Side-chain replacements in a minibinder against a fungal peroxiredoxin

The target is a putative peroxiredoxin from fungi, assigned to a family of enzymes that reduce peroxides. The site combines a stretch near its N terminus with several surface loops that carry both hydrophobic and acidic residues.

Target sequence: MSQEFPCRGSCCSVAPNLPLLPHPRTHIHIMAISKGDTIPSGEFAYVPYTGTDDPKVCGNPSKLSTSSWKGKKVVLFGVPGAFTKGCSERHLPAFVSGASELKGKGVDTIACLATNDMFVQSAWGSVHQVGDNVLMLSDSGLTWLKEAGLTVDLSAVGFGVRSARFAMIIDDLKVAYIGVEDSPSDVNVSSKEAVLAHL

Starting binder, 84 residues: QEVIFVTVRHEEINGKNFLSLRISDVSYEGGEFKSEDVMVKFEVEESKLEEEFQKLLEVAEKIAEFFEKQGYAVDLLLRRPNNQ

Modelled complex:
Amino acid sequence: MSQEFPCRGSCCSVAPNLPLLPHPRTHIHIMAISKGDTIPSGEFAYVPYTGTDDPKVCGNPSKLSTSSWKGKKVVLFGVPGAFTKGCSERHLPAFVSGASELKGKGVDTIACLATNDMFVQSAWGSVHQVGDNVLMLSDSGLTWLKEAGLTVDLSAVGFGVRSARFAMIIDDLKVAYIGVEDSPSDVNVSSKEAVLAHL
Amino acid sequence: QEVIFVTVRHEEINGKNFLSLRISDVSYEGGEFKSEDVMVKFEVEESKLEEEFQKLLEVAEKIAEFFEKQGYAVDLLLRRPNNQ
Repeated sequence: MSQEFPCRGSCCSVAPNLPLLPHPRTHIHIMAISKGDTIPSGEFAYVPYTGTDDPKVCGNPSKLSTSSWKGKKVVLFGVPGAFTKGCSERHLPAFVSGASELKGKGVDTIACLATNDMFVQSAWGSVHQVGDNVLMLSDSGLTWLKEAGLTVDLSAVGFGVRSARFAMIIDDLKVAYIGVEDSPSDVNVSSKEAVLAHL
Repeated sequence: QEVIFVTVRHEEINGKNFLSLRISDVSYEGGEFKSEDVMVKFEVEESKLEEEFQKLLEVAEKIAEFFEKQGYAVDLLLRRPNNQ
């Protein structure tokens, strides 16, 4: 039954005084990208569709520059992690099954973005038989996502820093719609239905 | 093994403005994210929107600080259309 007071008045007081180090969370009011903004320029890694969804067939990685979307209408949606249950059962499948409808409304490209590397994204796309209907993009360095204000810190649940769950419509490099979820468990403003409603 | 999200959200639905404050206790269990939530949501006249948004943000900051002081991992999120 002893109390730990001996260090309060000297060397131990440093740790309690460090609460003045503002944590990035309360200072991280870096606003997410908004309607009317130009998207950050950057590159995503991906594996182009090989002609088959056999996950044992490995394609060669390539890069996709955001500049290639100039003059195009793009639907870009982000997920906290490939192969997770919510992403795999709800979010990606809806965009895969809805790809023809989206393209029928003038969408040139549908892309899924995560911080998983391009090989994980490619394998995940193969499992979902995305074919060439949905590009499976990687921002494993978090560079683009940080610039867009679309990261979420899931380290406390074992994921590290990830993409927020979001969907956006990009028209000639400008944001026409963006929905960013409050929680990675939600698929509401980032749903295929929400995107369709804003096309 | 959880993260607290404190979210201030502005939504425009059918020409009306709504503000909400949501506190989400998020965990990852059984291969999926799970959330236990408390939310308040209310309509705001456009003339009061920015004032009420800032007041709600101030409340959210205090709530986030409260949970941080209890040792939780906390993110304070700001969600609104830039829309114009």

All structures here are predicted, and every statement about binding is computed from them rather than measured. Each variant makes one replacement in the working design, the best design up to that point, and is compared with it.

The first variant changes N to Y at position 83, in the binder's C-terminal loop, where the asparagine only grazes target K35. Predicted binding is about the same, so N83 stays. The tyrosine rests against K35 and hydrogen bonds to it through its backbone, but contacts made by a chain end may be too loosely held to add much.

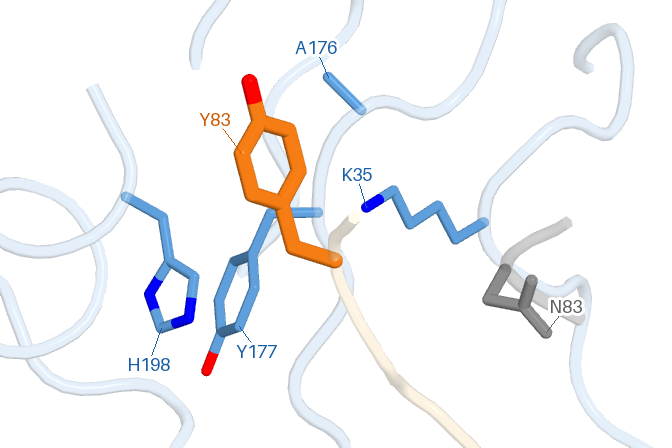
N to Y at position 83 near target K35, A176, Y177 and H198, with the old binder laid onto the new pose, the old side chain gray, the new one orange and target residues blue. Each close-up shows one of several predicted models, with close polar atoms joined by dashes; the text counts only contacts that most of the models share.

At the binder's other end, Q to S at position 1 shortens a residue in light contact with target A156 and V157. Binding is predicted to be essentially unchanged, and Q1 is kept. Serine brushes the same two residues, which suggests that the longer side chain contributes little here.

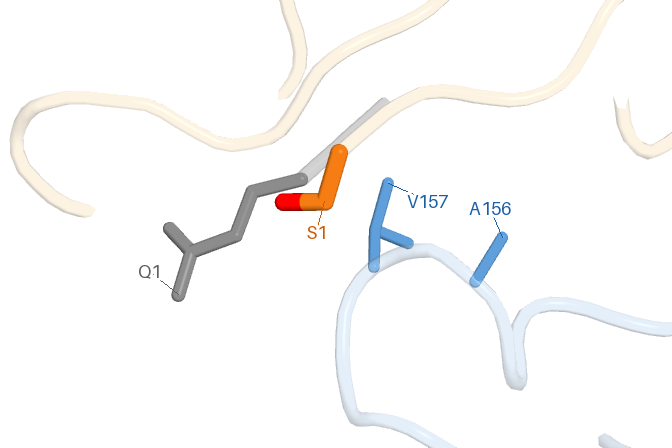
Q to S at position 1, with target A156 and V157.

D to N at position 75 removes a charge from the binder's fourth strand, where the aspartate makes only marginal contact with target R25, V152 and D153. The replacement is predicted to improve binding and enters the working design. N75 lies against D153 and hydrogen bonds to its backbone. Elsewhere, binder Q1 settles on target A156 and binder S35 gains a hydrogen bond to target S185. The amide probably helps by supplying a hydrogen bond donor, which aspartate lacks, and by removing repulsion from the acidic D153.

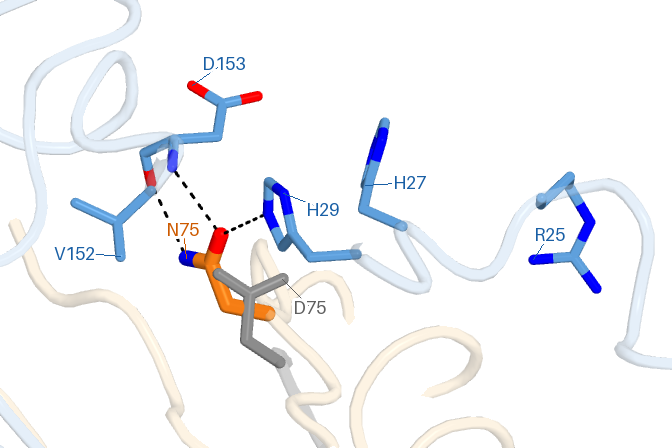
D to N at position 75, with target R25, H27, H29, V152 and D153.

In the binder's helix, Q to M at position 54 replaces a residue with no consistent target contact. The predicted effect on binding is negligible, and Q54 remains. Methionine only just reaches target R25, probably burying too little surface to matter.

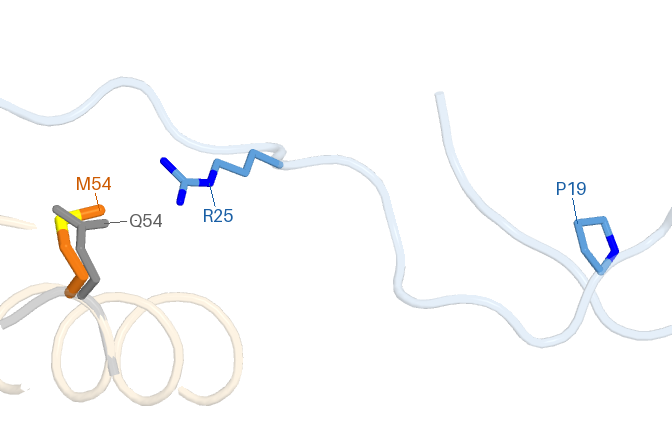
Q to M at position 54, with target P19 and R25.

F to T at position 33 alters the third strand, where the phenylalanine sits among target P80, L154, F159, P184 and S185. This is predicted to impair binding severely, and F33 is retained. The variant cannot be placed reliably on the target, so its contacts are unknown. A small, polar threonine presumably cannot fill the largely hydrophobic space that the ring occupies between several target loops.

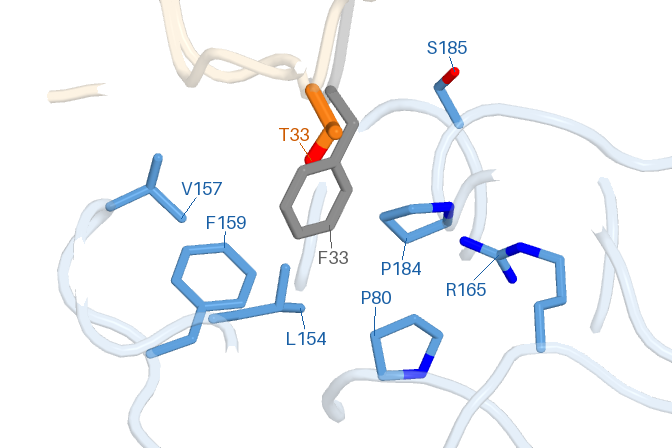
F to T at position 33, with target P80, L154, F159, P184 and S185 among the residues drawn.

F to Y at position 5 adds a hydroxyl to a first-strand ring that lies on target V152, L154 and P184. A large loss of binding is predicted, and the variant is set aside. Tyrosine keeps those neighbours and also reaches target D182 and S183. Binder V3 and L76 gain contacts, while binder R80 and N82 lose hydrogen bonds to target S34 and D37. The contacts alone do not explain so large a loss, though the hydroxyl may be costly to bury without a hydrogen bond partner.

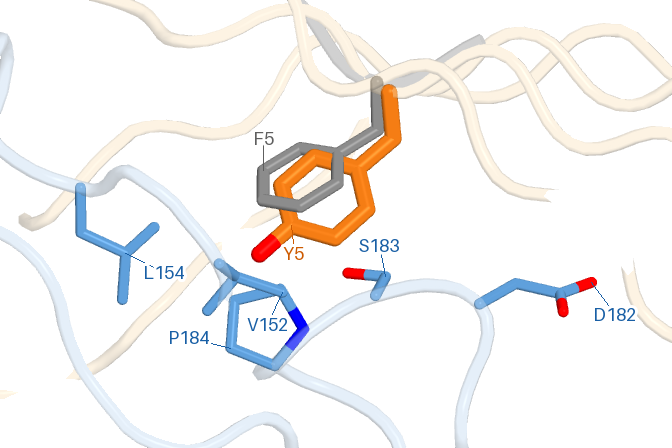
F to Y at position 5, with target V152, L154, D182, S183 and P184.

On the second strand, R to K at position 22 exchanges an arginine that forms salt bridges with target D182 and D186. Predicted binding holds steady, and R22 stays. Lysine keeps the bridge to D182 but not the one to D186. Binder E32 gains a salt bridge with target K85, binder D37 comes near the like-charged target D186, and binder R80 loses its bond to target S34. These shifts may cancel, or a positive charge beside D182 may be enough.

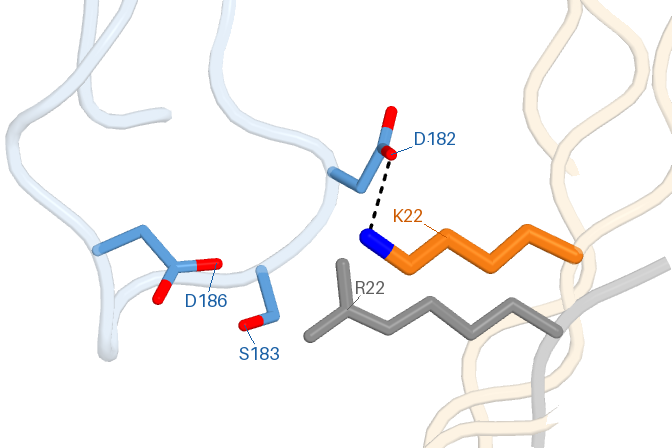
R to K at position 22, with target D182, S183 and D186.

Further along that strand, S to L at position 24 enlarges a residue that skims target S183. Binding is predicted to be much the same, so the serine is kept. Leucine lies against target D182 and S183, and binder S35 bonds to S183, while binder R80 loses its bond to target S34. Covering such polar residues with a hydrophobic side chain probably earns little.

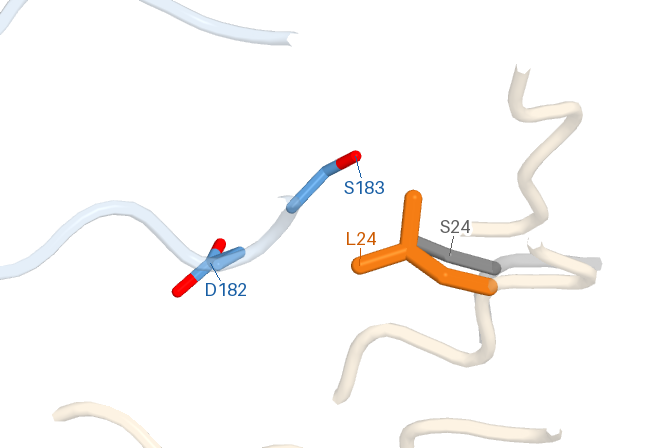
S to L at position 24, with target D182 and S183.

N to L at position 75 replaces the amide that touches target D153 and bonds to its backbone. The change is predicted to impair binding, and N75 stays. Leucine makes only faint contact with target V152 and D153, and binder Q1, R80 and N82 lose contacts too. As aspartate and leucine both fare worse despite their similar size, the position seems to reward a hydrogen bond donor beyond the mere absence of charge.

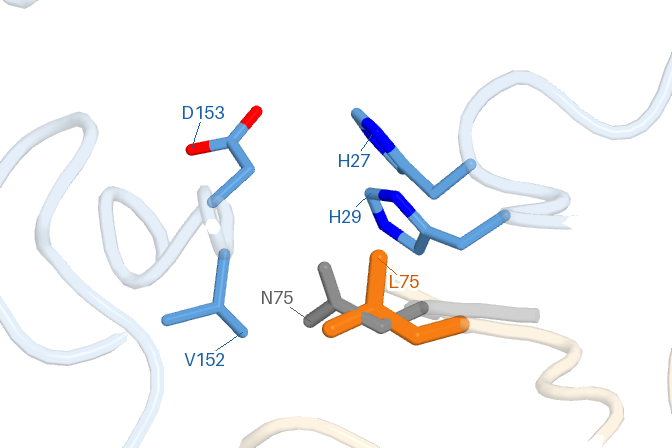
N to L at position 75, with target H27, H29, V152 and D153.

F to G at position 5 removes the ring that covers target V152, L154 and P184. Predicted binding is impaired, though less than with tyrosine, and F5 is retained. Glycine has no lasting target contact, binder Q1 leaves target A156, and binder S35 loses its bond to target S185. Leaving this hydrophobic patch bare appears costly, and forcing a hydroxyl into it more so.

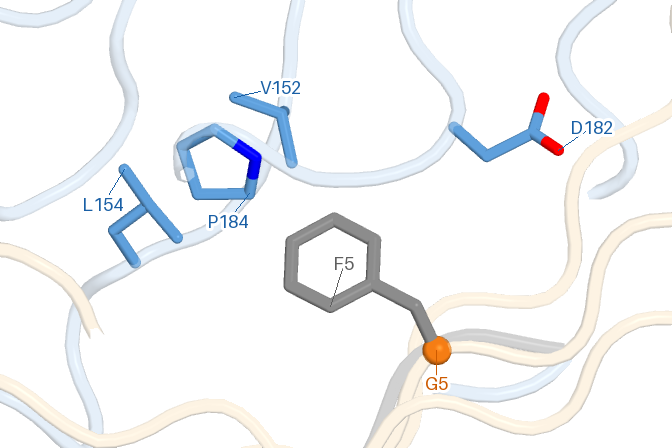
F to G at position 5, with target V152, L154, D182 and P184.

T to V at position 7 swaps a hydroxyl for a methyl group in a first-strand residue that rests on target D182. This variant is predicted to improve binding and becomes the working design. Valine touches the same residue, and binder R80 loses its backbone bond to target S34, so the contacts do not account for the gain. One possibility is that valine keeps the branched shape suited to a strand while costing less to shield from water.

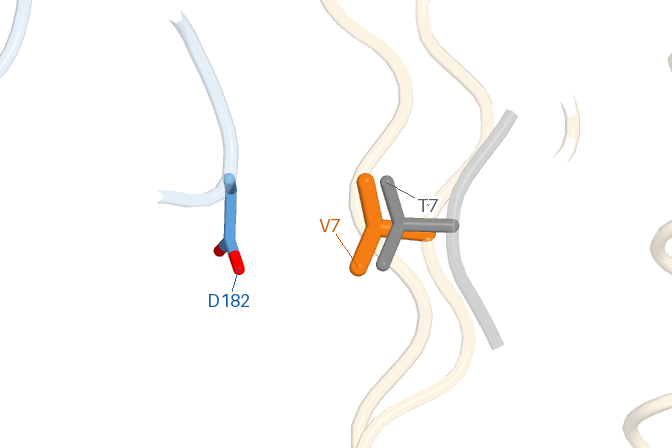
T to V at position 7, with target D182.

S to A at position 35 takes a hydroxyl off the third strand. In the current working design, this serine only brushes target S183 and S185. No appreciable change in binding is predicted, and S35 remains. Alanine makes the same light contacts, and binder P81 gains a backbone hydrogen bond with target K35. The hydroxyl seems to do little in this pose.

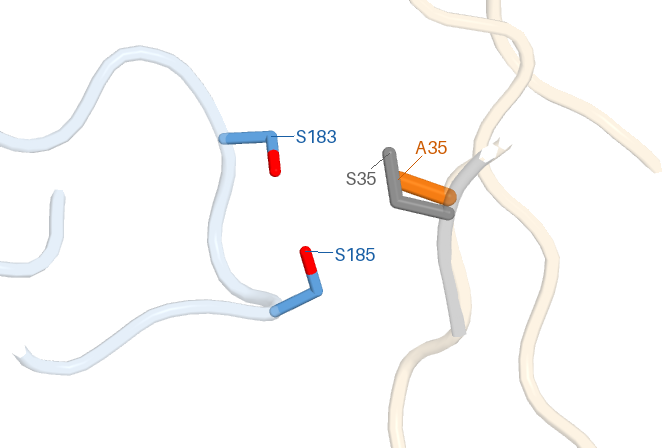
S to A at position 35, with target S183 and S185.

E to A at position 68 trims a helix residue that leans on target R25, its salt bridge partner in the starting design. Binding is predicted to improve, and A68 is carried forward. Alanine contacts target H23 instead. A small side chain may give the target's N-terminal stretch room to lie closely along the binder, and alanine also suits a helix.

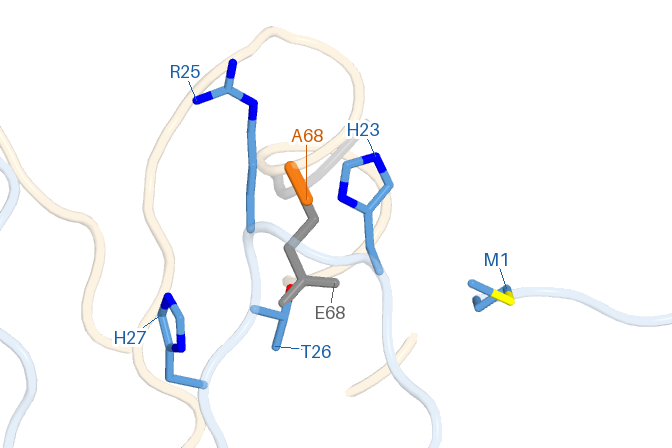
E to A at position 68, with target M1, H23, R25, T26 and H27.

N to Q at position 82 lengthens a loop residue that hydrogen bonds to target D37 and, through its backbone, to target S34. The variant is level with the working design in predicted binding and is not adopted. Glutamine keeps the S34 bond but leaves D37 to touch target A32 and bond to its backbone, apparently an even trade.

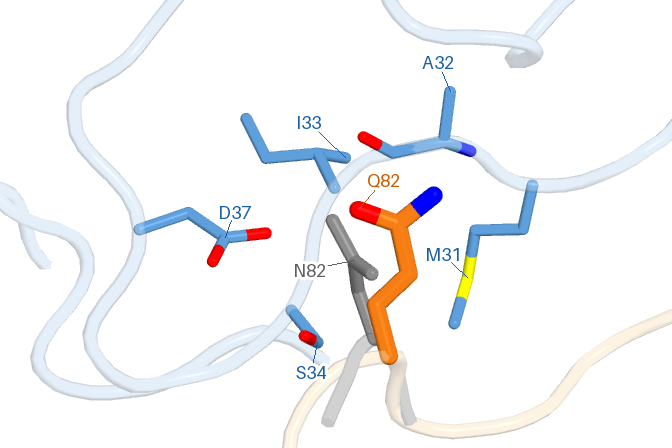
N to Q at position 82, with target M31, A32, I33, S34 and D37.

S to A at position 35 is now made in the design carrying A68, where the serine hydrogen bonds to target S185. Here it is predicted to impair binding, so S35 stays. Alanine scarcely reaches target S183 and S185. Binder E61 and L76 gain contacts with target H29, while binder A68, V74 and N75 lose theirs with target H23, T26 and H29, respectively. Taken with the earlier alanine variant, this suggests that the hydroxyl matters when the pose lets it form a bond.

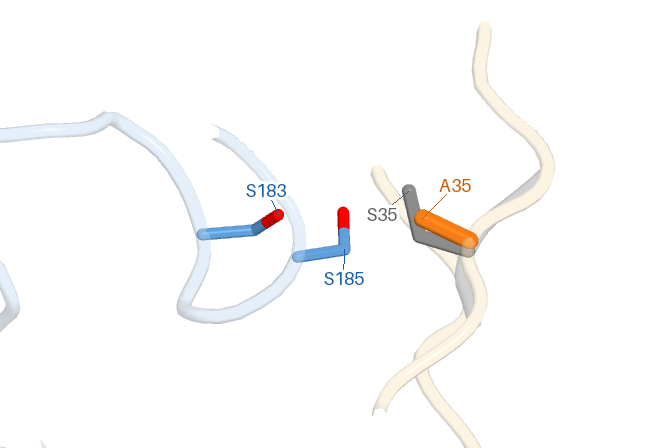
S to A at position 35, shown beside target S183 and S185.

A to Q at position 68 puts a long, neutral side chain where alanine touches target H23. Weaker binding is predicted, and A68 is kept. Glutamine hydrogen bonds to target T26 and lies against T26 and H27, but backbone bonds are lost from binder G71 to target R25 and from binder V74 to target R25 and H27. Since glutamate and glutamine both trail alanine, bulk is a likelier cause than charge, in this case apparently disturbing the neighbouring strand pairing.

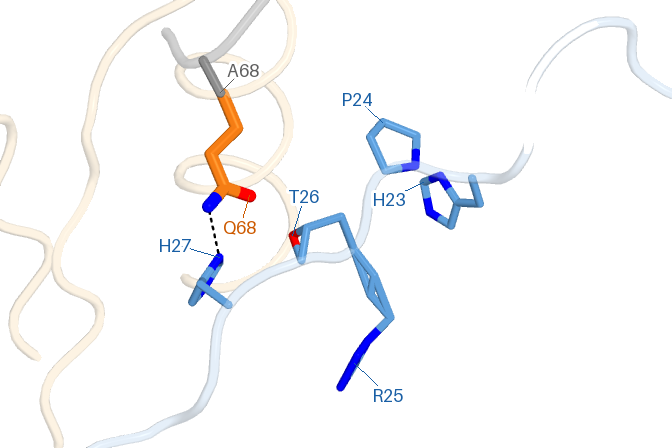
A to Q at position 68, with target H23, P24, R25, T26 and H27.

Y to F at position 28 removes the hydroxyl from a second-strand ring that contacts target T84, V157 and F159. Predicted binding hardly moves, and Y28 stays. Phenylalanine keeps T84 and F159 but loses V157, while binder G30 gains a backbone bond to target K85 and binder E61 meets target P19. The ring probably supplies most of what this position offers.

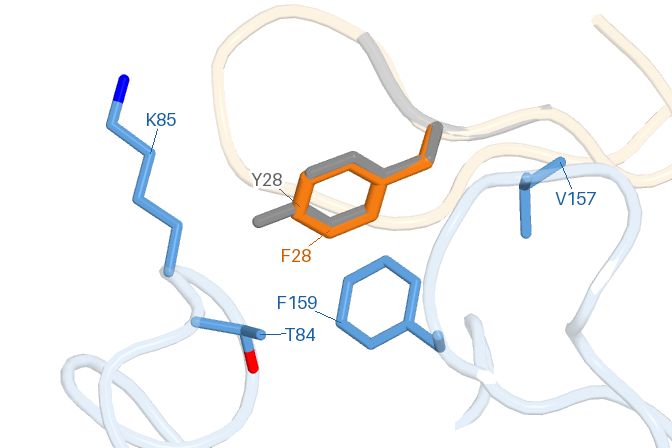
Y to F at position 28, with target T84, K85, V157 and F159.

The best design overall carries D to N at position 75, T to V at position 7 and E to A at position 68. Together they are predicted to improve binding greatly over the start, and the interface is modelled with confidence.

Final binder: QEVIFVVVRHEEINGKNFLSLRISDVSYEGGEFKSEDVMVKFEVEESKLEEEFQKLLEVAEKIAEFFAKQGYAVNLLLRRPNNQ

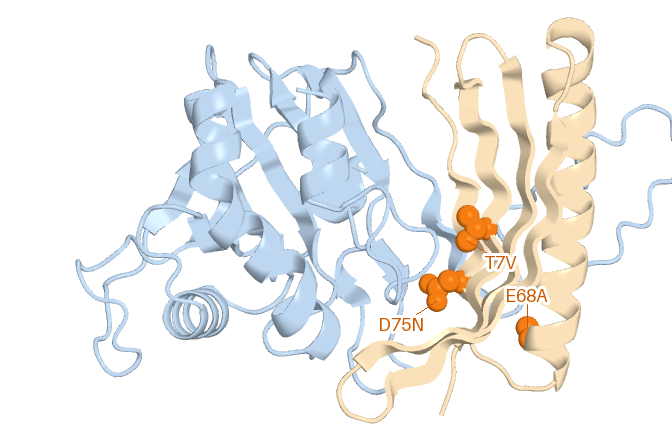
The final complex, with the target pale blue, the binder pale orange and binder side chains V7, A68 and N75 as orange spheres.

Against this target, the predictions favor a hydrophobic centre, with binder F5 and F33 sharing target L154 and P184 and an aromatic ring at position 28 meeting target F159. They also favor a fourth strand whose V74, L76 and L78 pair backbone to backbone with the target from R25 to M31, supported by a small residue at position 68 and a neutral donor at position 75 for the backbone of target D153. Beside target D182, they prefer valine to threonine at position 7 and accept arginine or lysine at position 22, while serine at position 35 is worth keeping for its bond to target S185. The replacements tried at positions 1, 24, 54, 82 and 83 make little predicted difference. The changes to avoid are a small polar residue at 33, an added hydroxyl or a missing ring at 5, an acidic or purely hydrophobic side chain at 75, and a long side chain at 68.